A tyrosine juts from a loop at the rim of a largely hydrophobic patch on Clp, a CRP-like protein from Gammaproteobacteria. That patch, formed by strands and neighbouring helices, is the site for a 72-residue minibinder of three helices.

Target sequence: MAAHRRHYPKNHTILHEGDAPDSLYLILEGSVSIIFEDEDGREMVLAYLNPGDFFGEMSLFPEMESRSAIARTRKPTVVSELGFQPFRELAHKYPDLMFVLGHQLAKRLRDTTRRAADLAFVDVAGRIARTLLTLTDDPGHEVVEGGRVVRISRQELARIVGCSREMAGRVLKSLEEDGIVQVKGRAILVPEDTRQSLGTEG

Starting binder: GLEELIEEARRRALREPPEVAFILIVIAQQYDESYDEIEADPGLSEEERRRRLRRAREDYRRSFRRILRERR

A model of the two together, with the target as the first chain:
């Protein structure tokens, strides 16, 4: 029977990248970081797990073992470790166990999706800012006191940078709220101070 | 209150076999989620909210004691 209570010191790696774990872990005390390591050895923290959180869930789905994250303790940590088969037997007796695990996984998926969307927003914002700068340097721009005006729709801007029209609109609104541009319909004023701050002109 | 019942389950899980610890944490988490959903539901009157919170607490206590009785 593969069922153990384990105690780990701070900074102990419970699961290494590429491991094929055959156990599910439940944190009873302490905390664990879930870490992604890229091919250059750089580490990024994906999540902090606390008492009541499960990890090692890939043991339940061996056909999906192609991705593995590092699990490392953040402080002295106590876990319950339960092997895959004992867990299956427990879940047959207490079916709600699977619903709680599913809820935790769904929450993690939601949080990861939000972070990915935030990264895409930041990346789109950079591309939109650069596109606007390029357009203010083209012969078709309008020079006014205080800067240059670019006339472009959200749809055309989205096509140029490779995002949705809705995303382009949200980014433009964010840039205007930050004082980086001024937007009136299709007219986008890029202040001279903004052009110097973001452009190649130092 | 709510926090005391949940903390009791966590403290008890440290003393129980791993299988029992898993189940104790599961029911505590389900109760915490039910509590949060009831508290956040804007469609409930205060009377209905109190009634539902009481029922959830009773269900939790029943499950907690049943699991400890059946842990063998």

All structures and binding effects described here are predicted by computation, and none was measured in a laboratory. Every change is made to the binder, and each variant is built on and compared with the current lead, which at first is the starting design.

Q: What happens with E16Q, in the loop after helix 1, together with P18H, early in helix 2?

A: The variant is predicted to bind much more weakly. In the current lead, E16 only grazes target R5, while P18 rests against target A3 and H4. The variant cannot be placed reliably on the target, so its new contacts are unknown. It loses both a negative charge and a rigid proline, and their effects cannot be separated here.

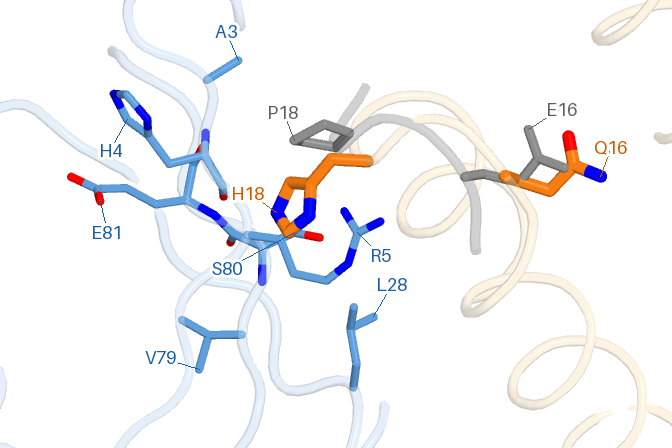
P18H and E16Q are laid onto the earlier design's pose, with old side chains in gray, new ones in orange and target residues, including A3, H4 and R5, in blue. Here and below, any dashes link polar atoms that lie close in one sampled model; the discussion ignores those that don't recur across predictions.

Q: How does the loop change E16L fare on its own?

A: It is predicted to weaken binding greatly, and no dependable pose emerges. Glutamate's slight contact with target R5 hardly explains so large an effect. Its negative charge may suit the neighbourhood of that arginine, or it may help the loop hold its shape.

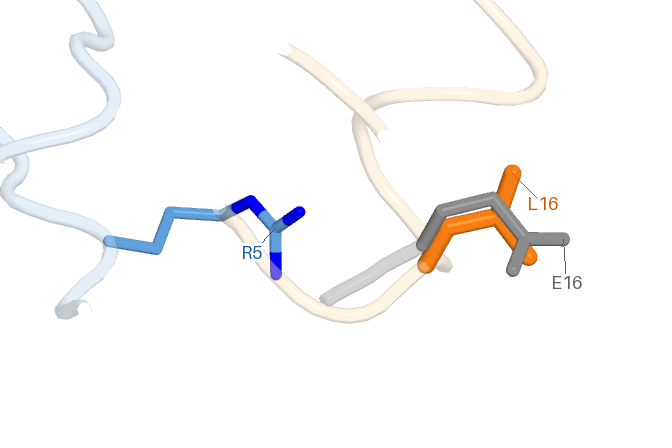
E16L is shown beside target R5.

Q: What does E70D do in helix 3?

A: Predicted binding stays about the same, and the current lead is kept. E70 brushes target K93 and Y94, whereas the shorter D70 brushes only Y94. The charge is preserved, and there was probably little contact to lose.

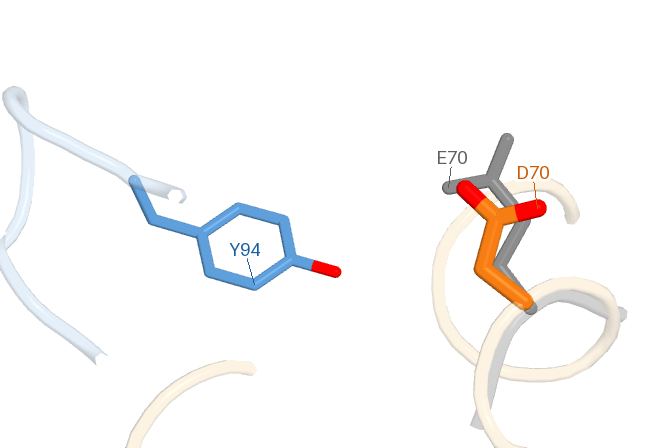
E70D is shown with target Y94.

Q: What follows from Q30R in helix 2?

A: This variant is predicted to bind more tightly and becomes the current lead. Q30 lies against target D96 and V100. R30 keeps both contacts, reaches target F99 and forms a salt bridge with D96, which binder V26 now touches too. Arginine plausibly suits this spot because its long stem can lie along nonpolar side chains while its positive tip pairs with the aspartate.

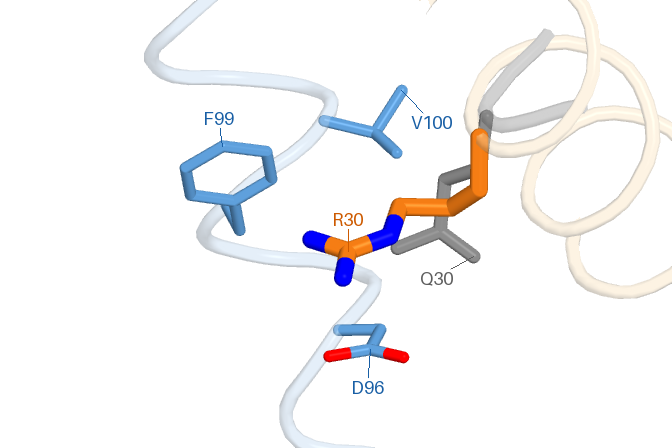
Q30R is shown with target D96, F99 and V100.

Q: What is the effect of P18N, near the start of helix 2?

A: Binding is predicted to weaken, so proline stays. In place of proline's packing against target A3 and H4, asparagine touches target H4 and S80. It also makes hydrogen bonds to target R5 and S80 and to the backbone of H4 and E81. New hydrogen bonds need not be a net gain, because polar groups must give up water to form them. Proline's rigidity may also help to set the start of the helix.

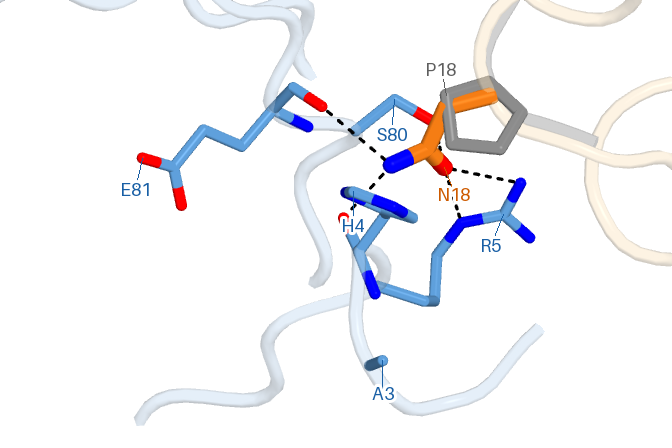
P18N is shown among target A3, H4, R5, S80 and E81.

Q: How do E16Y in the loop and E19L in helix 2 fare together?

A: The pair is predicted to weaken binding sharply. In the current lead, the backbone of E16 forms a hydrogen bond with target R5, and E19 lies against target L82 and L90. The variant's placement is too uncertain to say what replaces these contacts. Losing E16 fits the earlier results, but E19L may contribute as well.

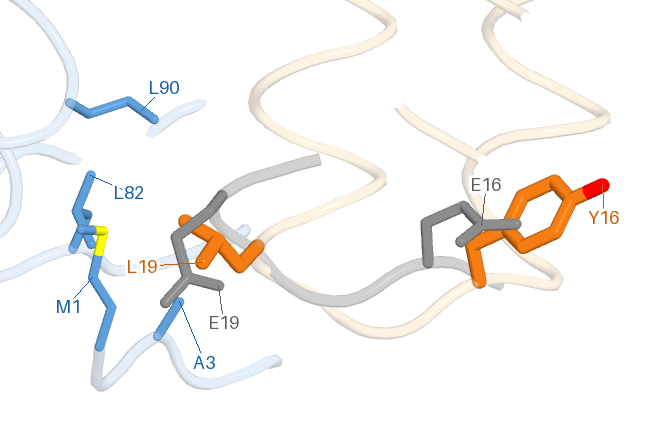
E19L and E16Y are shown with target M1, A3, L82 and L90.

Q: What about V26A in helix 2 combined with R71N in helix 3?

A: Together they are predicted to strengthen binding, and both pass into the current lead. The smaller A26 still touches target L97 and V100 but no longer reaches D96. R71 had no lasting contact, whereas N71 forms a hydrogen bond with target Y94, the tyrosine at the rim. Elsewhere, binder L14 gains contact with target E29, and binder Q29 loses a hydrogen bond to the backbone of target G52. Easier seating of helix 2, the new bond to Y94, or both could explain the gain.

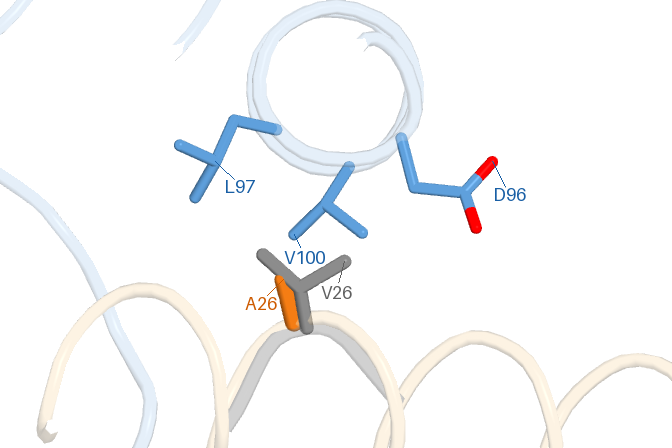
V26A is shown with target D96, L97 and V100.

Q: What happens when E16W puts tryptophan in the loop?

A: The variant is predicted to bind far more weakly. W16 keeps the backbone hydrogen bond to target R5, while binder F22 loses contact with target F87. These contacts explain little of the drop. Every replacement tried at position 16 removes a negative charge, which suggests that the glutamate side chain matters even though the bond to R5 comes from the backbone.

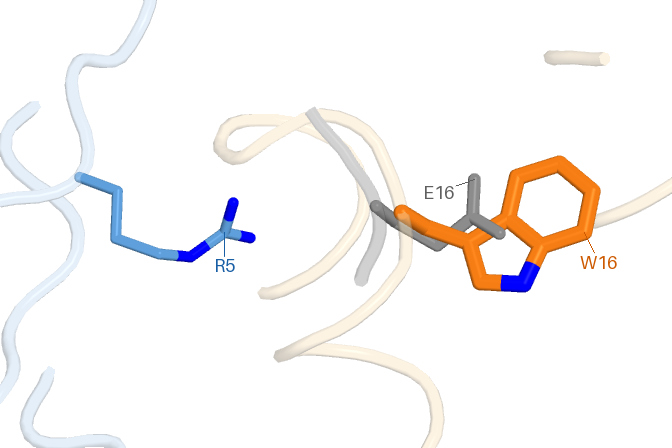
E16W is shown next to target R5.

Q: How does E33I, farther along helix 2, affect the design?

A: It is predicted to strengthen binding and is carried forward. E33 touches target H103 and forms a hydrogen bond with it. I33 gives up that bond but packs against both H103 and target F99, and a nonpolar side chain probably suits these two rings better than a carboxylate does. Binder A21 also gains contact with target L28, and binder Q29 regains its bond to target G52. Meanwhile, binder L14 and R30 lose touch with target E29 and V100, respectively.

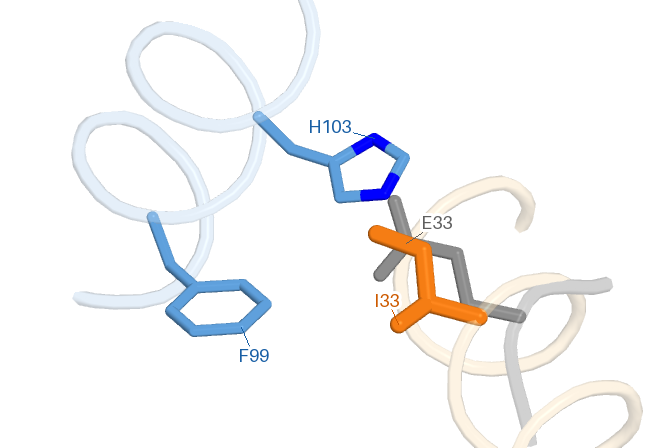
E33I is shown with target F99 and H103.

Q: What does the charge reversal R57E do in helix 3?

A: Predicted binding is essentially unchanged, so R57 remains. Neither side chain makes a lasting contact with the target, which probably explains the tolerance. Binder I67 picks up a contact with target Y94, without evident benefit.

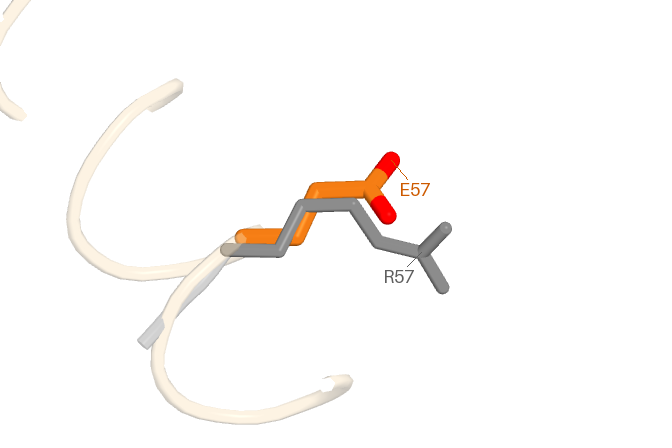
R57E is shown with no target residue near enough to draw.

Q: How does I23L in helix 2 compare with the current lead?

A: It is predicted to bind about as tightly and is not adopted. Leucine, like isoleucine, sits against target L90 and Y94, so either hydrophobic shape seems to serve. Binder E19 gains contacts with target L82 and L90, and binder R66 with Y94, while binder P18 loses one with target R5.

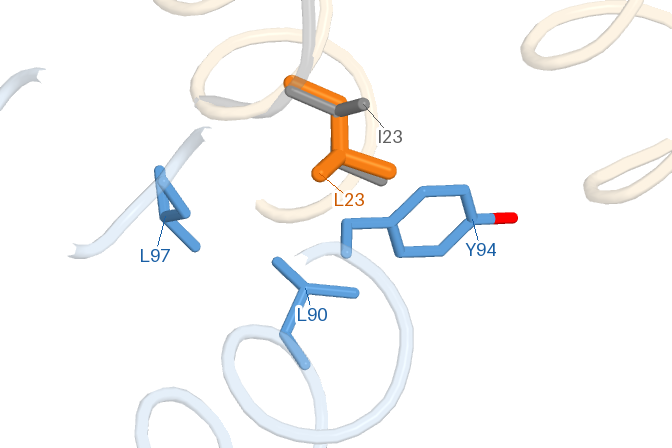
I23L is shown with target L90, Y94 and L97.

Q: What results from pairing A21L with I23V, both in helix 2?

A: Much weaker binding is predicted. The changed positions keep their partners, target L28 for position 21 and target L90 and Y94 for position 23, but the contacts of helix 1 shift. Binder L14 loses its backbone hydrogen bond to target R5 and its packing against L28. Binder R10 leaves target P51 to binder I6, meets L28 and comes close to the like charge of R5. A bulkier residue at 21 could be displacing helix 1, though this variant cannot separate the two changes.

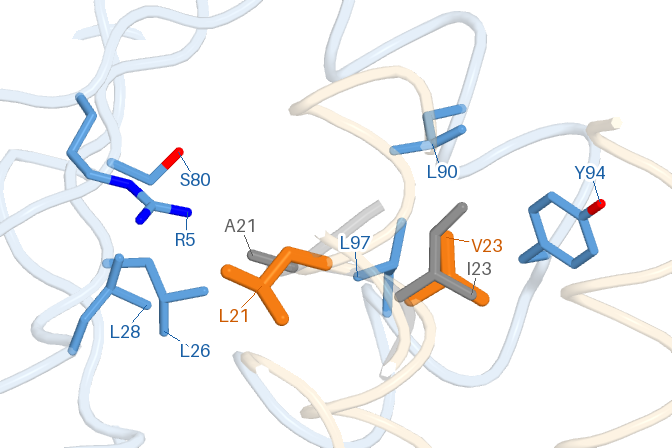
I23V and A21L are shown with target residues including R5, L28, L90 and Y94.

Q: What does R30G do in helix 2?

A: The variant is predicted to bind more weakly, and arginine stays. R30 packs against target D96 and F99 and forms a salt bridge with D96, whereas glycine only grazes target V100. Binder P18 also loses contact with target R5. The result supports a role for arginine's reach and charge, although glycine may also loosen the helix.

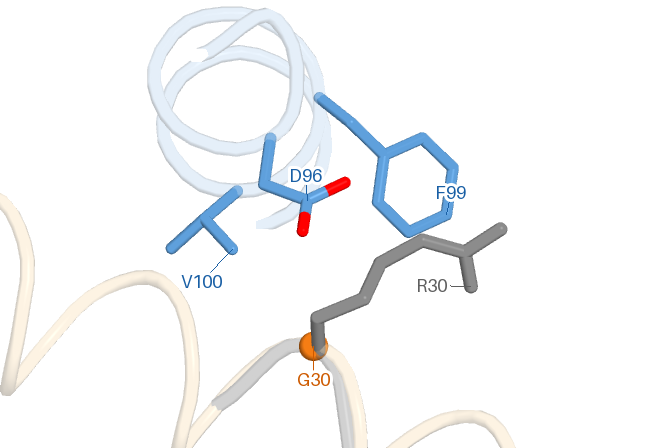
R30G is shown with target D96, F99 and V100.

Q: How does I23V in helix 2 fare alongside E70Q in helix 3?

A: Predicted binding holds about level, and the current lead stands. V23 keeps the contacts with target L90 and Y94, while Q70 merely brushes Y94, to which E70 made a hydrogen bond. Binder E19 gains target L82 and L90, and binder F22 gains target L97, but binder P18 and A21 lose target R5 and L28, respectively. Since valine is tolerated here, the earlier large drop more likely involves A21L, alone or in combination with I23V.

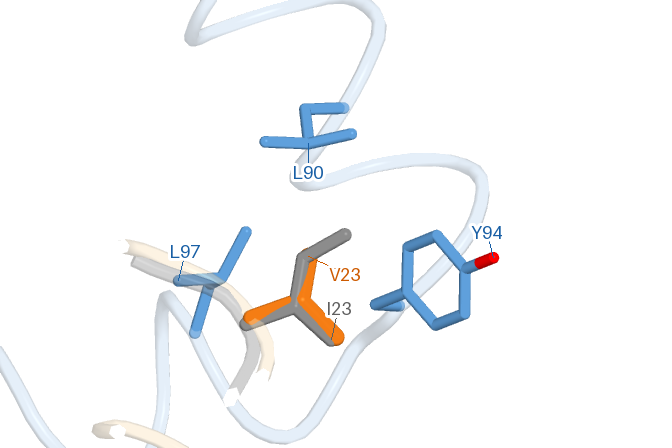
I23V is shown with target L90, Y94 and L97.

Q: What comes of I27A with D32R, both in helix 2?

A: The variant is predicted to bind more tightly, and both changes are kept. I27 only skims target D96, and A27, D32 and R32 make no lasting target contact. Elsewhere, binder R10 gains target L28 and binder F22 gains target E81, while binder Q29 loses a hydrogen bond to target Q104. The contacts give no clear explanation. The effect may be indirect, and neither change can be credited alone.

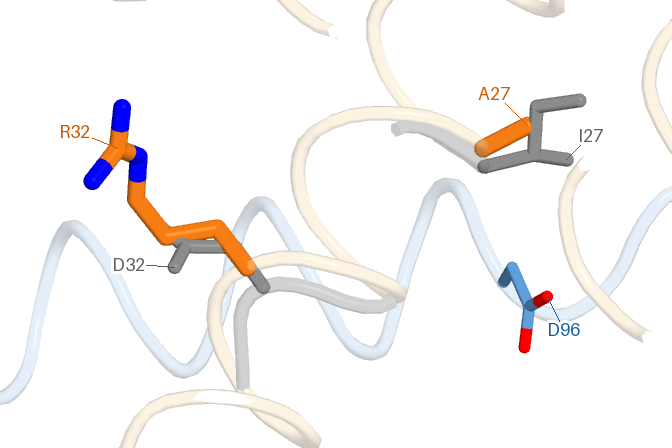
I27A and D32R are shown with target D96.

This last variant is the best overall. It carries V26A, I27A, Q30R, D32R, E33I and R71N, has a confidently modelled interface, and is predicted to bind far more tightly than the starting design.

Final binder: GLEELIEEARRRALREPPEVAFILIAAAQRYRISYDEIEADPGLSEEERRRRLRRAREDYRRSFRRILRENR

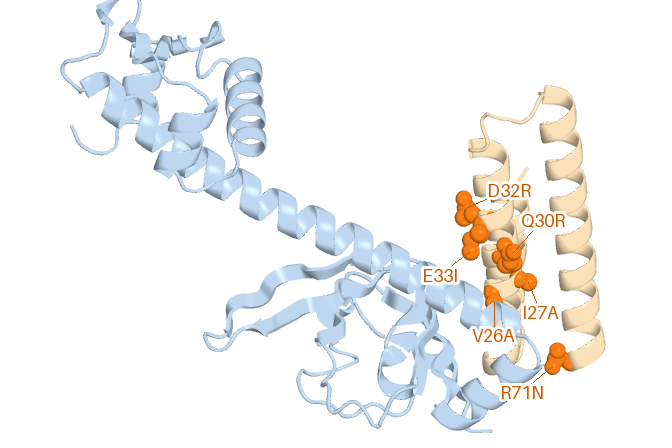
The whole final complex is shown with the target in pale blue, the binder in pale orange and side chains that differ from the start as orange spheres.

The predictions favor a binder that lays a hydrophobic face of helix 2 across the site. At its centre, binder F22, which was never varied, sits among target L24, L26, F54, L82 and F87, with binder I25 nearby on target L26 and L28. Binder position 23 accepts a branched nonpolar side chain against target L90 and Y94. Farther along, the predictions favor arginine at 30, beside target D96 and F99, and isoleucine at 33, against F99 and H103. They also favor two pairs of binder residues: A27 with R32, and A26 with N71, which joins binder E70 in hydrogen bonding to target Y94.

The binder region facing target R5 and L28 appears least forgiving. There the predictions favor keeping glutamate at 16, proline at 18, the backbone hydrogen bonds to R5 and, less certainly, a small residue at 21. They argue against hydrophobic or aromatic side chains at 16, glycine at 30, and trading the proline for extra hydrogen bonds.